Q: The target is the HTH arsR-type domain-containing protein from Candidatus Heimdallarchaeota archaeon LC_3, and the binder is a nanobody, numbered straight along its chain.
Target sequence: MDGIILTQDRVDPKKTIVLILEDFTEATTAEIIDEAANISNECKDRVPRTLIALEKEGIVQKFISKERKAIVWKLHGSVAL
Starting nanobody: EVQLVESGGGLVQTGDSLRLSCAASGSITGILMMAWFRQAPGKQRELVARVYITGNTKYADFAKVRFTISRDTAKQTVYLQMSSLRPEDTAVYYCAVYTQYGKYWGQGTQVTVSS

Predicted structure:
């Protein structure tokens, strides 16, 4: 067990984006970047490519929001809610 | 397991102030941000305020002037100072702590504002 807890200093961009999207009905890439910037600059800078990776993994999806007149992201399961 | 415990709610009159507190029962690793939410009867839970690990804050529009979120990093405690309370602020208030490993919710504290 001693070697498993290596560090808490490194913020994981994928986990961060998932946590941000848990609270949103929907969010644009820019809104996700803004939220991530409040956590760390490394996470902020990686948001666009991390969203693409999460989409390929089936964890997030993008769609057109009529209300927002914009392309937005959601967690894959949250559309069914 | 770590639990979040809210306190400071109660019955108050319009115009009163309240300070809500939320403390963890044990150590939480990897905190990224903390927040207060509220839920009035028959309504969806809504964000009140958020404080990030950087110290930055964000507020819902209804809270920007009258409410202040803060934290005590040494105690793993988050506060919500509520001023100029109105009957529409009546709700159960929940704290949440977001970590990169998951999210913790409190059980909620009732705030009731009479006219």
């Amino acid at each position: 067990m001693d070697g498993i807890i290596l560090t808490q200093d490194r913020v994981d961009p994928k986990k961060t984006i998932v946590l941000i999207l848990e609270d949103f009905t929907e969010a644009t890439t820019a809104e996700i970047i803004d939220e991530a910037a409040n956590i760390s600059n490394e996470c902020k800078d990686r948001v666009p490519r991390t969203l693409i990776a999460l989409e390929k993994e089936g964890i997030v999806q993008k769609f057109i929001s009529k209300e927002r007149k914009a392309i937005v992201w959601k967690l894959h399961g949250s559309v069914a809610l | 397991e770590v639990q979040l415990v809210e306190s400071g709610g109660g019955l108050v009159q319009t115009g009163d102030s309240l300070r809500l507190s939320c403390a963890a029962s044990g150590s939480i690793t990897g905190i990224l941000m903390m927040a207060w939410f509220r839920q009035a009867p028959g309504k969806q839970r809504e964000l009140v305020a958020r404080v990030y690990i950087t110290g930055n804050t964000k507020y819902a529009d209804f809270a920007k002037v009258r409410f202040t979120i803060s934290r005590d990093t040494a105690k793993q405690t988050v506060y919500l100072q509520m001023s100029s309370l109105r009957p529409e602020d009546t709700a159960v208030y929940y704290c949440a702590v977001y970590t990169q490993y998951g999210k913790y919710w409190g059980q909620g504290t009732q705030v009731t504002v009479s006219s």
Every structure and outcome here is computed; no measured affinity stands behind any of them. First candidate: R to I at position 50, T to M at position 54 and N to Q at position 56, all in CDR2. Would this triple substitution be a step backward for the binder?

A: Yes, predicted binding worsens by a large margin, so the starting design stays the running best. There, R50 forms a salt bridge with the target's D23, T54 hydrogen-bonds to the backbone of the target's N38 and packs against N38 and I39, and N56 hydrogen-bonds to N38. With all three changed, the model no longer settles on a way of docking. Isoleucine cannot pair with an acid, which may contribute, but the three effects can't be separated here.

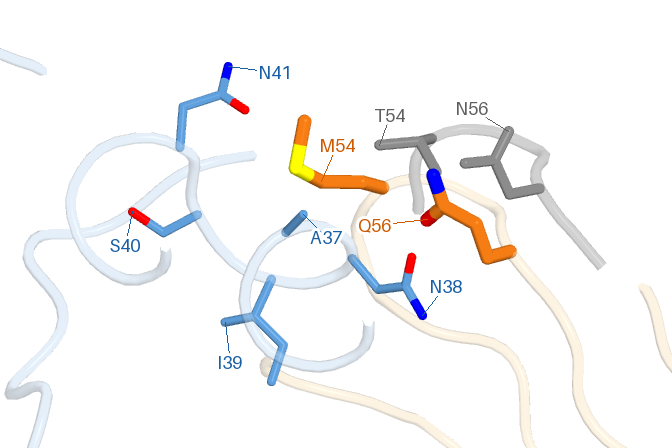
T54M and N56Q near the target's A37, N38, I39, S40 and N41, with the old side chains in gray, the new ones in orange and the target's residues in blue. Throughout, dashed lines are the polar contacts of just the one model drawn; the text goes by what most predictions agree on, which may be fewer bonds.

Q: Next, from the same starting design: Y to H at position 52, T to H at position 54 and K to S at position 58, again in CDR2. Can this variant out-bind the running best?

A: No, it is predicted to fall far short, and the starting design is kept. Y52 hydrogen-bonds to the target's E35 and packs on N38, T54 holds N38 and I39, and K58 makes salt bridges with D34 and E35. The variant has no reliable predicted pose. Serine carries no charge to answer those two acids, a likely cost, though the histidines may matter as much.

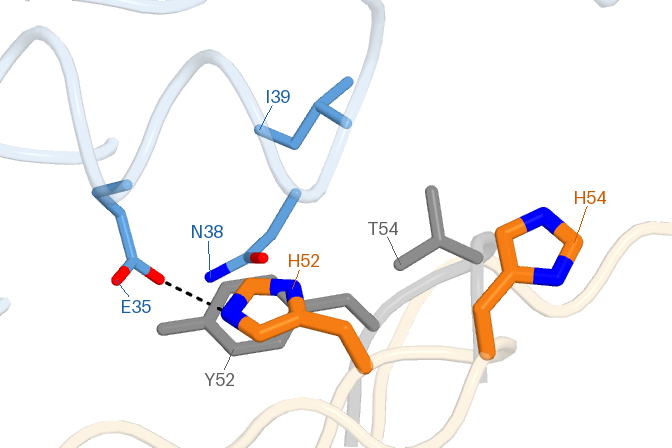
Y52H and T54H beside the target's E35, N38 and I39.

Q: Now R to I at position 50 alone. Would you expect it to help this binder engage the target?

A: No, it should hinder engagement: the prediction is plainly worse, and the starting design stands. The salt bridge from R50 to the target's D23 disappears, I50 packs on the target's F24 instead, and the whole pose shifts. The new greasy contact probably doesn't repay the lost charge pairing. This single change loses less than the first triple did, so the other two substitutions there, or the combination, seem to add to the damage.

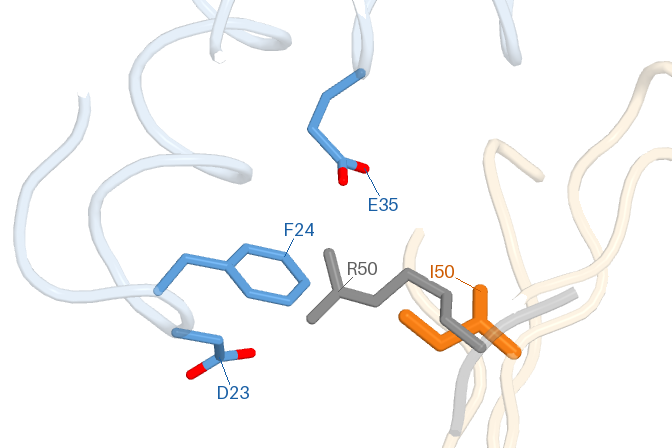
R50I beside the target's D23, F24 and E35.

Q: Quick sanity check on G to S at position 102, in CDR3: gain, loss or wash?

A: A wash, by prediction, so the starting design carries on. Neither G102 nor S102 keeps a steady contact with the target. A small polar side chain pointed at nothing in particular would be expected to change little.

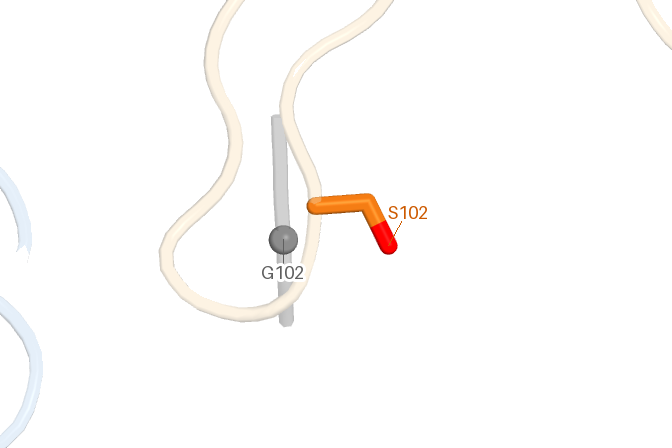
G102S, with no target residue close enough to be drawn.

Q: N to S at position 56, in CDR2. Does this variant bind the target less well than the running best?

A: No, it is predicted to bind just as well, which isn't enough to replace the starting design. N56 hydrogen-bonds to the target's N38 and packs on it, and S56 does both too. Serine is shorter but still polar, which probably explains the tie. Y101 also picks up a hydrogen bond to the target's D9, with no visible benefit in the outcome.

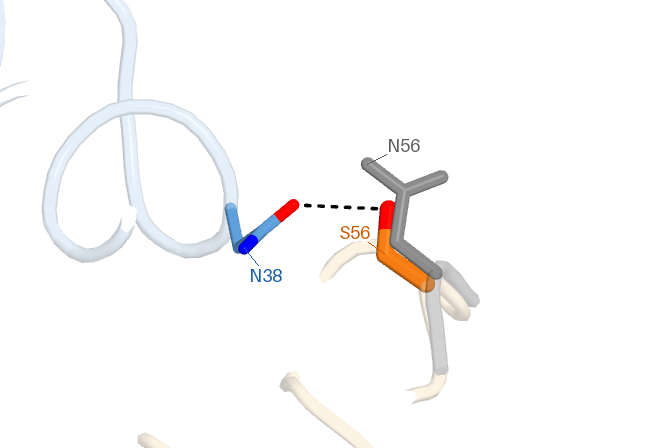
N56S beside the target's N38.

Q: Another triple: L to F at position 32 in CDR1, R to L at position 50 in CDR2 and K to L at position 103 in CDR3. Would it hurt how this binder sticks to the target?

A: Yes, it's predicted to hurt badly, and the starting design remains the running best. L32 packs on the target's V11 and I39, while R50 and K103 both form salt bridges with D23. Afterward, no trustworthy docked arrangement is left. Two positive charges facing one acid are gone at once, a plausible cause, but the part played by F32 is unknown.

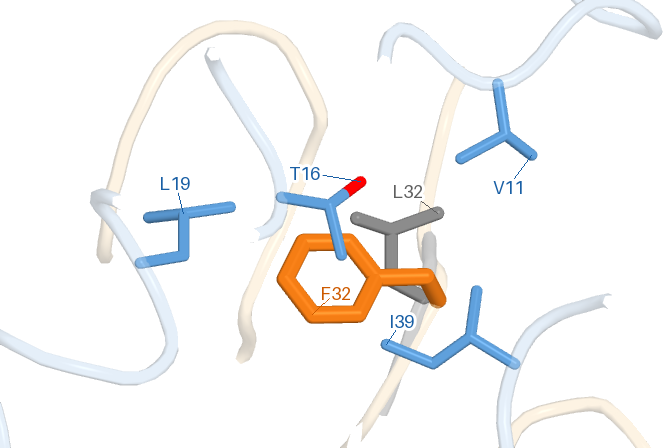
L32F, laid onto the earlier design's pose, near the target's V11, T16, L19 and I39.

Q: Y to Q at position 52, on its own this time. Is that a step backward?

A: Yes, a large one in the predictions, so the starting design holds. Y52 bonds to the target's E35 and packs on N38; with Q52 the predicted interface falls apart. Glutamine can still hydrogen-bond but lacks an aromatic ring, so polarity alone is apparently not enough here.

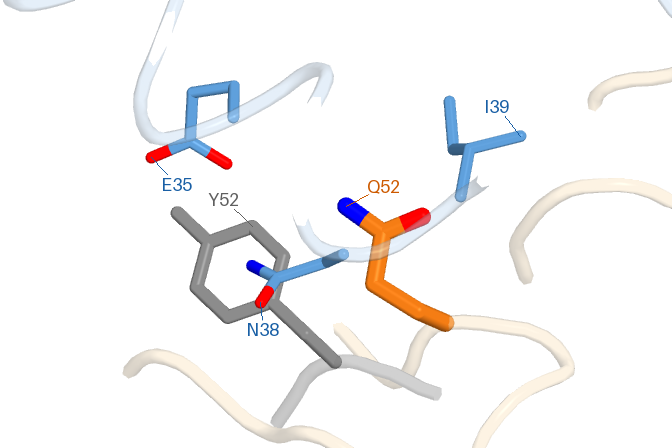
Y52Q beside the target's E35, N38 and I39.

Q: Then Y to K at position 52, which puts a positive charge near E35. Can that candidate out-bind the running best?

A: No, it is expected to fall far short as well, and the starting design is retained. The same two contacts, with the target's E35 and N38, are at stake, and again the model finds no dependable pose. Lysine could in principle pair with the acid, but it too lacks the ring, and the charge doesn't seem to make up for that.

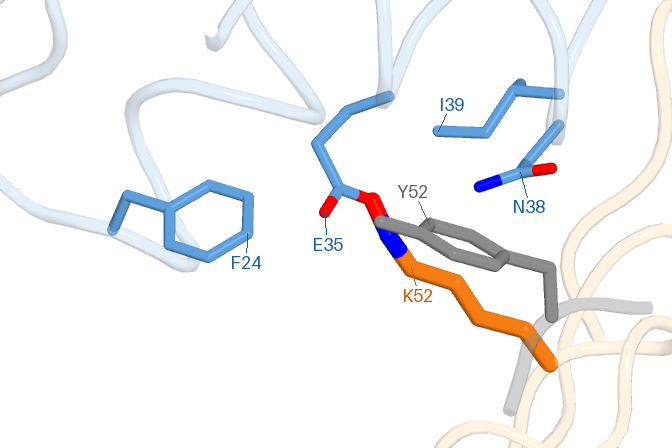
Y52K near the target's F24, E35, N38 and I39.

Q: Y to G at position 101, in CDR3, removes a whole side chain. Would you expect it to help the binder engage the target?

A: Yes, it should help: the prediction is better, and this variant becomes the running best. Y101 only grazes the target's T7 and K15, and G101 has no steady contact. Nearby, Q100 trades its packing on K15 for packing on V11. Perhaps a bulky ring earning little was in the way, though the contacts don't prove it.

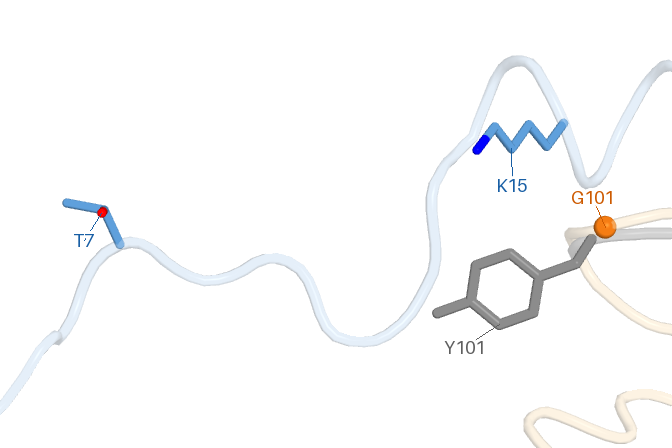
Y101G near the target's T7 and K15.

Q: On this new background, N to S at position 56 again. Gain, loss or wash?

A: A wash once more, as predicted, and the Y101G design stays in front. S56 keeps both the hydrogen bond to the target's N38 and the packing on it. Elsewhere, R50 loses a salt bridge with E35 and Q100 loses its packing on V11, yet the outcome hardly moves. The contacts don't say why those losses cost so little.

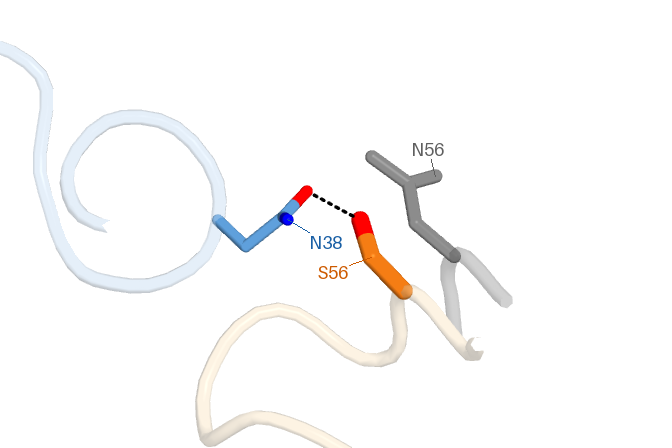
N56S, on the new background, beside the target's N38.

Q: T to H at position 99, in CDR3. Does that variant bind less well than the running best?

A: No, about equally well in the predictions, so the Y101G design is kept. T99 sits at the edge of the interface, lightly touching the target's L19, and H99 does the same. The pose shifts, but with so little contact at this position, a neutral result is unsurprising.

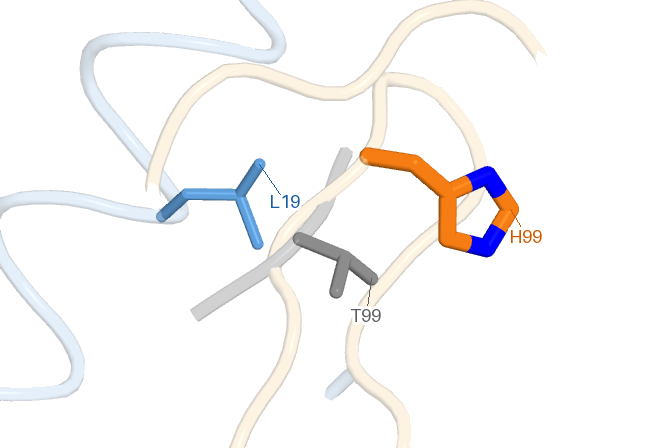
T99H beside the target's L19.

Q: G to L at position 30, in CDR1, adds a greasy side chain where there was none. Would that hurt how the binder sticks?

A: No, it should help, and the G30L variant is the new running best. G30 makes no steady contact, whereas L30 packs on the target's D9 and V11, and neighboring L32 gains packing on T16. R50 gives up its salt bridge with E35. The added hydrophobic contact probably outweighs that loss.

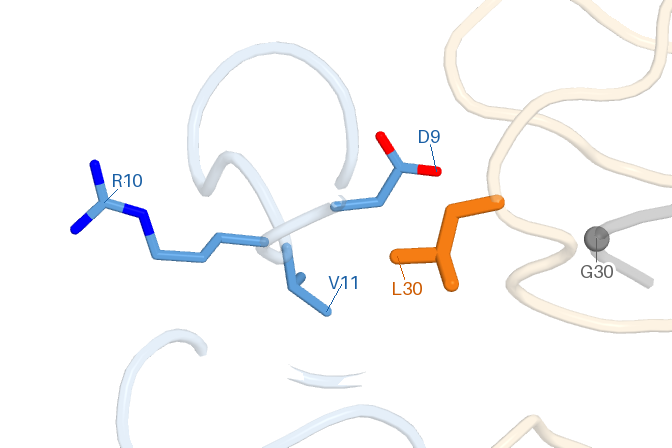
G30L near the target's D9, R10 and V11.

Q: Back to position 52, with Y to L. Is this a step backward?

A: Yes, predicted binding drops sharply, and the G30L design stays. Y52 now packs on the target's I39 as well as N38 and still bonds to E35; L52 leaves no credible docked pose. Leucine is greasy but can't hydrogen-bond through its side chain. Together with Q52 and K52, this suggests that the position needs both the ring and the polar group.

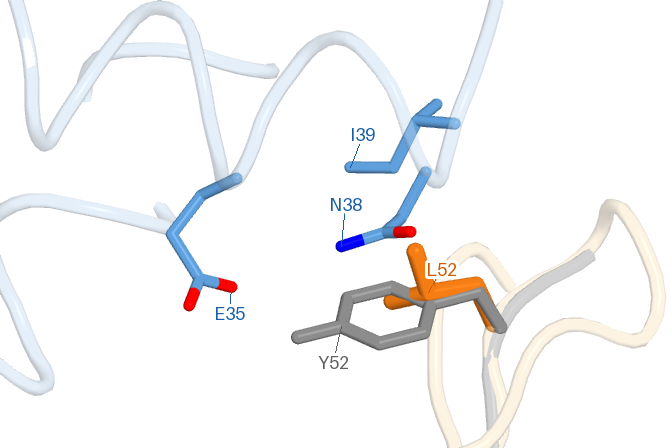
Y52L, laid onto the earlier design's pose, beside the target's E35, N38 and I39.

Q: Three together: L to Y at position 32 in CDR1, Y to V at position 52 in CDR2 and Y to K at position 98 in CDR3. Can this candidate out-bind the running best?

A: No, it is predicted to be far weaker, and the G30L design is carried forward. L32 packs on the target's V11, T16 and L19, Y52 plays its usual part, and Y98 packs on L19 and D23 while hydrogen-bonding to D23. None of this survives in a confident model. V52 lacks both ring and polar group, so it is a natural suspect, but nothing isolates it.

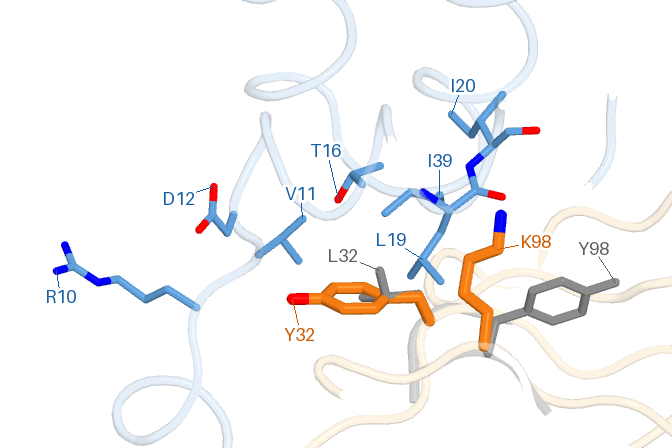
L32Y and Y98K, laid onto the earlier design's pose, near the target's R10, V11, D12, T16, L19, I20 and I39.

Q: L to I at position 32 in CDR1, with T to D at position 99 and K to Y at position 103, both in CDR3. Would you expect this set to help?

A: Yes, it should help: predicted binding improves, and this triple becomes the running best. I32 packs on the target's T16 and I39, where L32 had V11, T16 and L19. D99 still only skims L19. Y103 replaces K103's salt bridge to D23 with a hydrogen bond to it, plus packing on E22 and D23. L30 now packs on R10, R50 regains its salt bridge with E35, and Y98 reaches I20. Tyrosine's mix of ring and polar group may suit the spot by D23, but credit can't be split among the three.

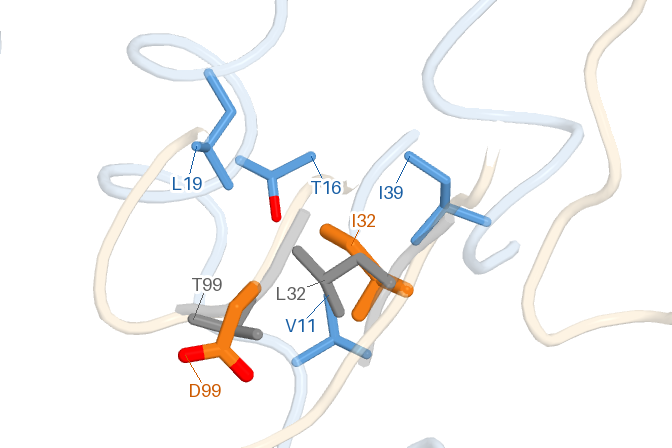
L32I and T99D near the target's V11, T16, L19 and I39.

Q: With those in place, L to G at position 30, undoing the earlier change. Gain, loss or wash?

A: A loss, and a large one by prediction, so the triple keeps its place. L30 packs on the target's R10; G30 has no side chain to do so, and the pose is no longer confident. That agrees in direction with the earlier gain from adding leucine, though one lost contact hardly explains so steep a fall.

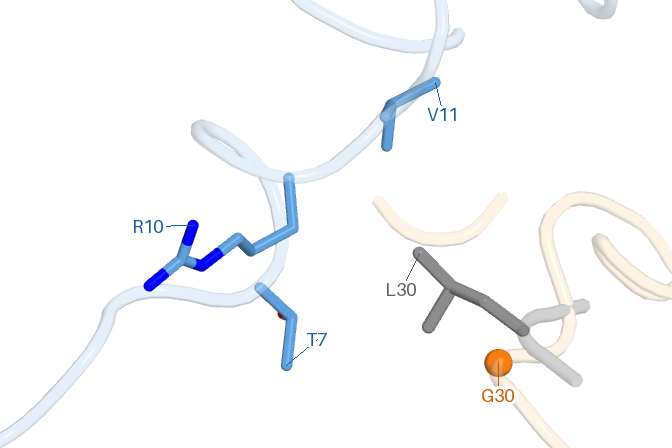
L30G near the target's T7, R10 and V11.

Q: Which design ends up on top, then?

A: The one carrying Y101G, G30L, L32I, T99D and K103Y, predicted to bind far better than the start.
Final nanobody: EVQLVESGGGLVQTGDSLRLSCAASGSITLIIMMAWFRQAPGKQRELVARVYITGNTKYADFAKVRFTISRDTAKQTVYLQMSSLRPEDTAVYYCAVYDQGGYYWGQGTQVTVSS

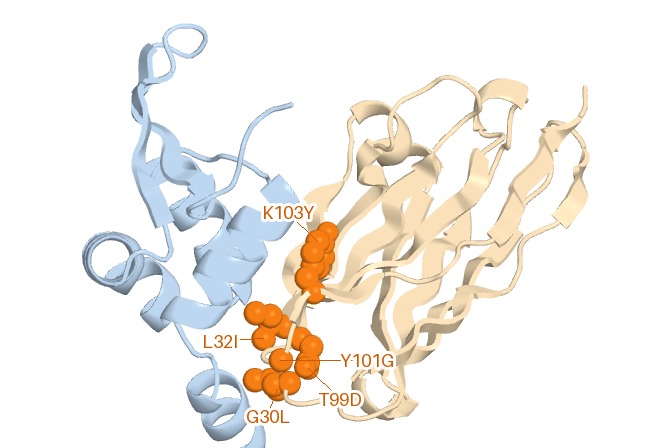
The whole final complex, with the target in pale blue, the binder in pale orange and the side chains that differ from the start as orange spheres.

Q: What does this target want from a binder?

A: The predictions favor a tyrosine at 52, above all, to pack on the target's N38 and I39 and bond to E35; Q, K and L each fail there alone. They favor a positive charge at 50 for the acids D23 and E35, since isoleucine alone does worse. At 30 they favor a greasy side chain over glycine, and at 56 a small polar one, N or S, to hold N38.

Other lessons are less certain. Position 32 seems to suit a compact aliphatic residue, and 103 a tyrosine by D23, but both were changed only in company. The same doubt covers T54, K58 and Y98, whose replacements appear only in failed combinations; keeping them is the cautious choice. Positions 99 and 102 look tolerant, and a bulky ring at 101 seems better left out. What to avoid, then, is stripping charge or aromatic rings from the side chains that meet D23, E35 and N38.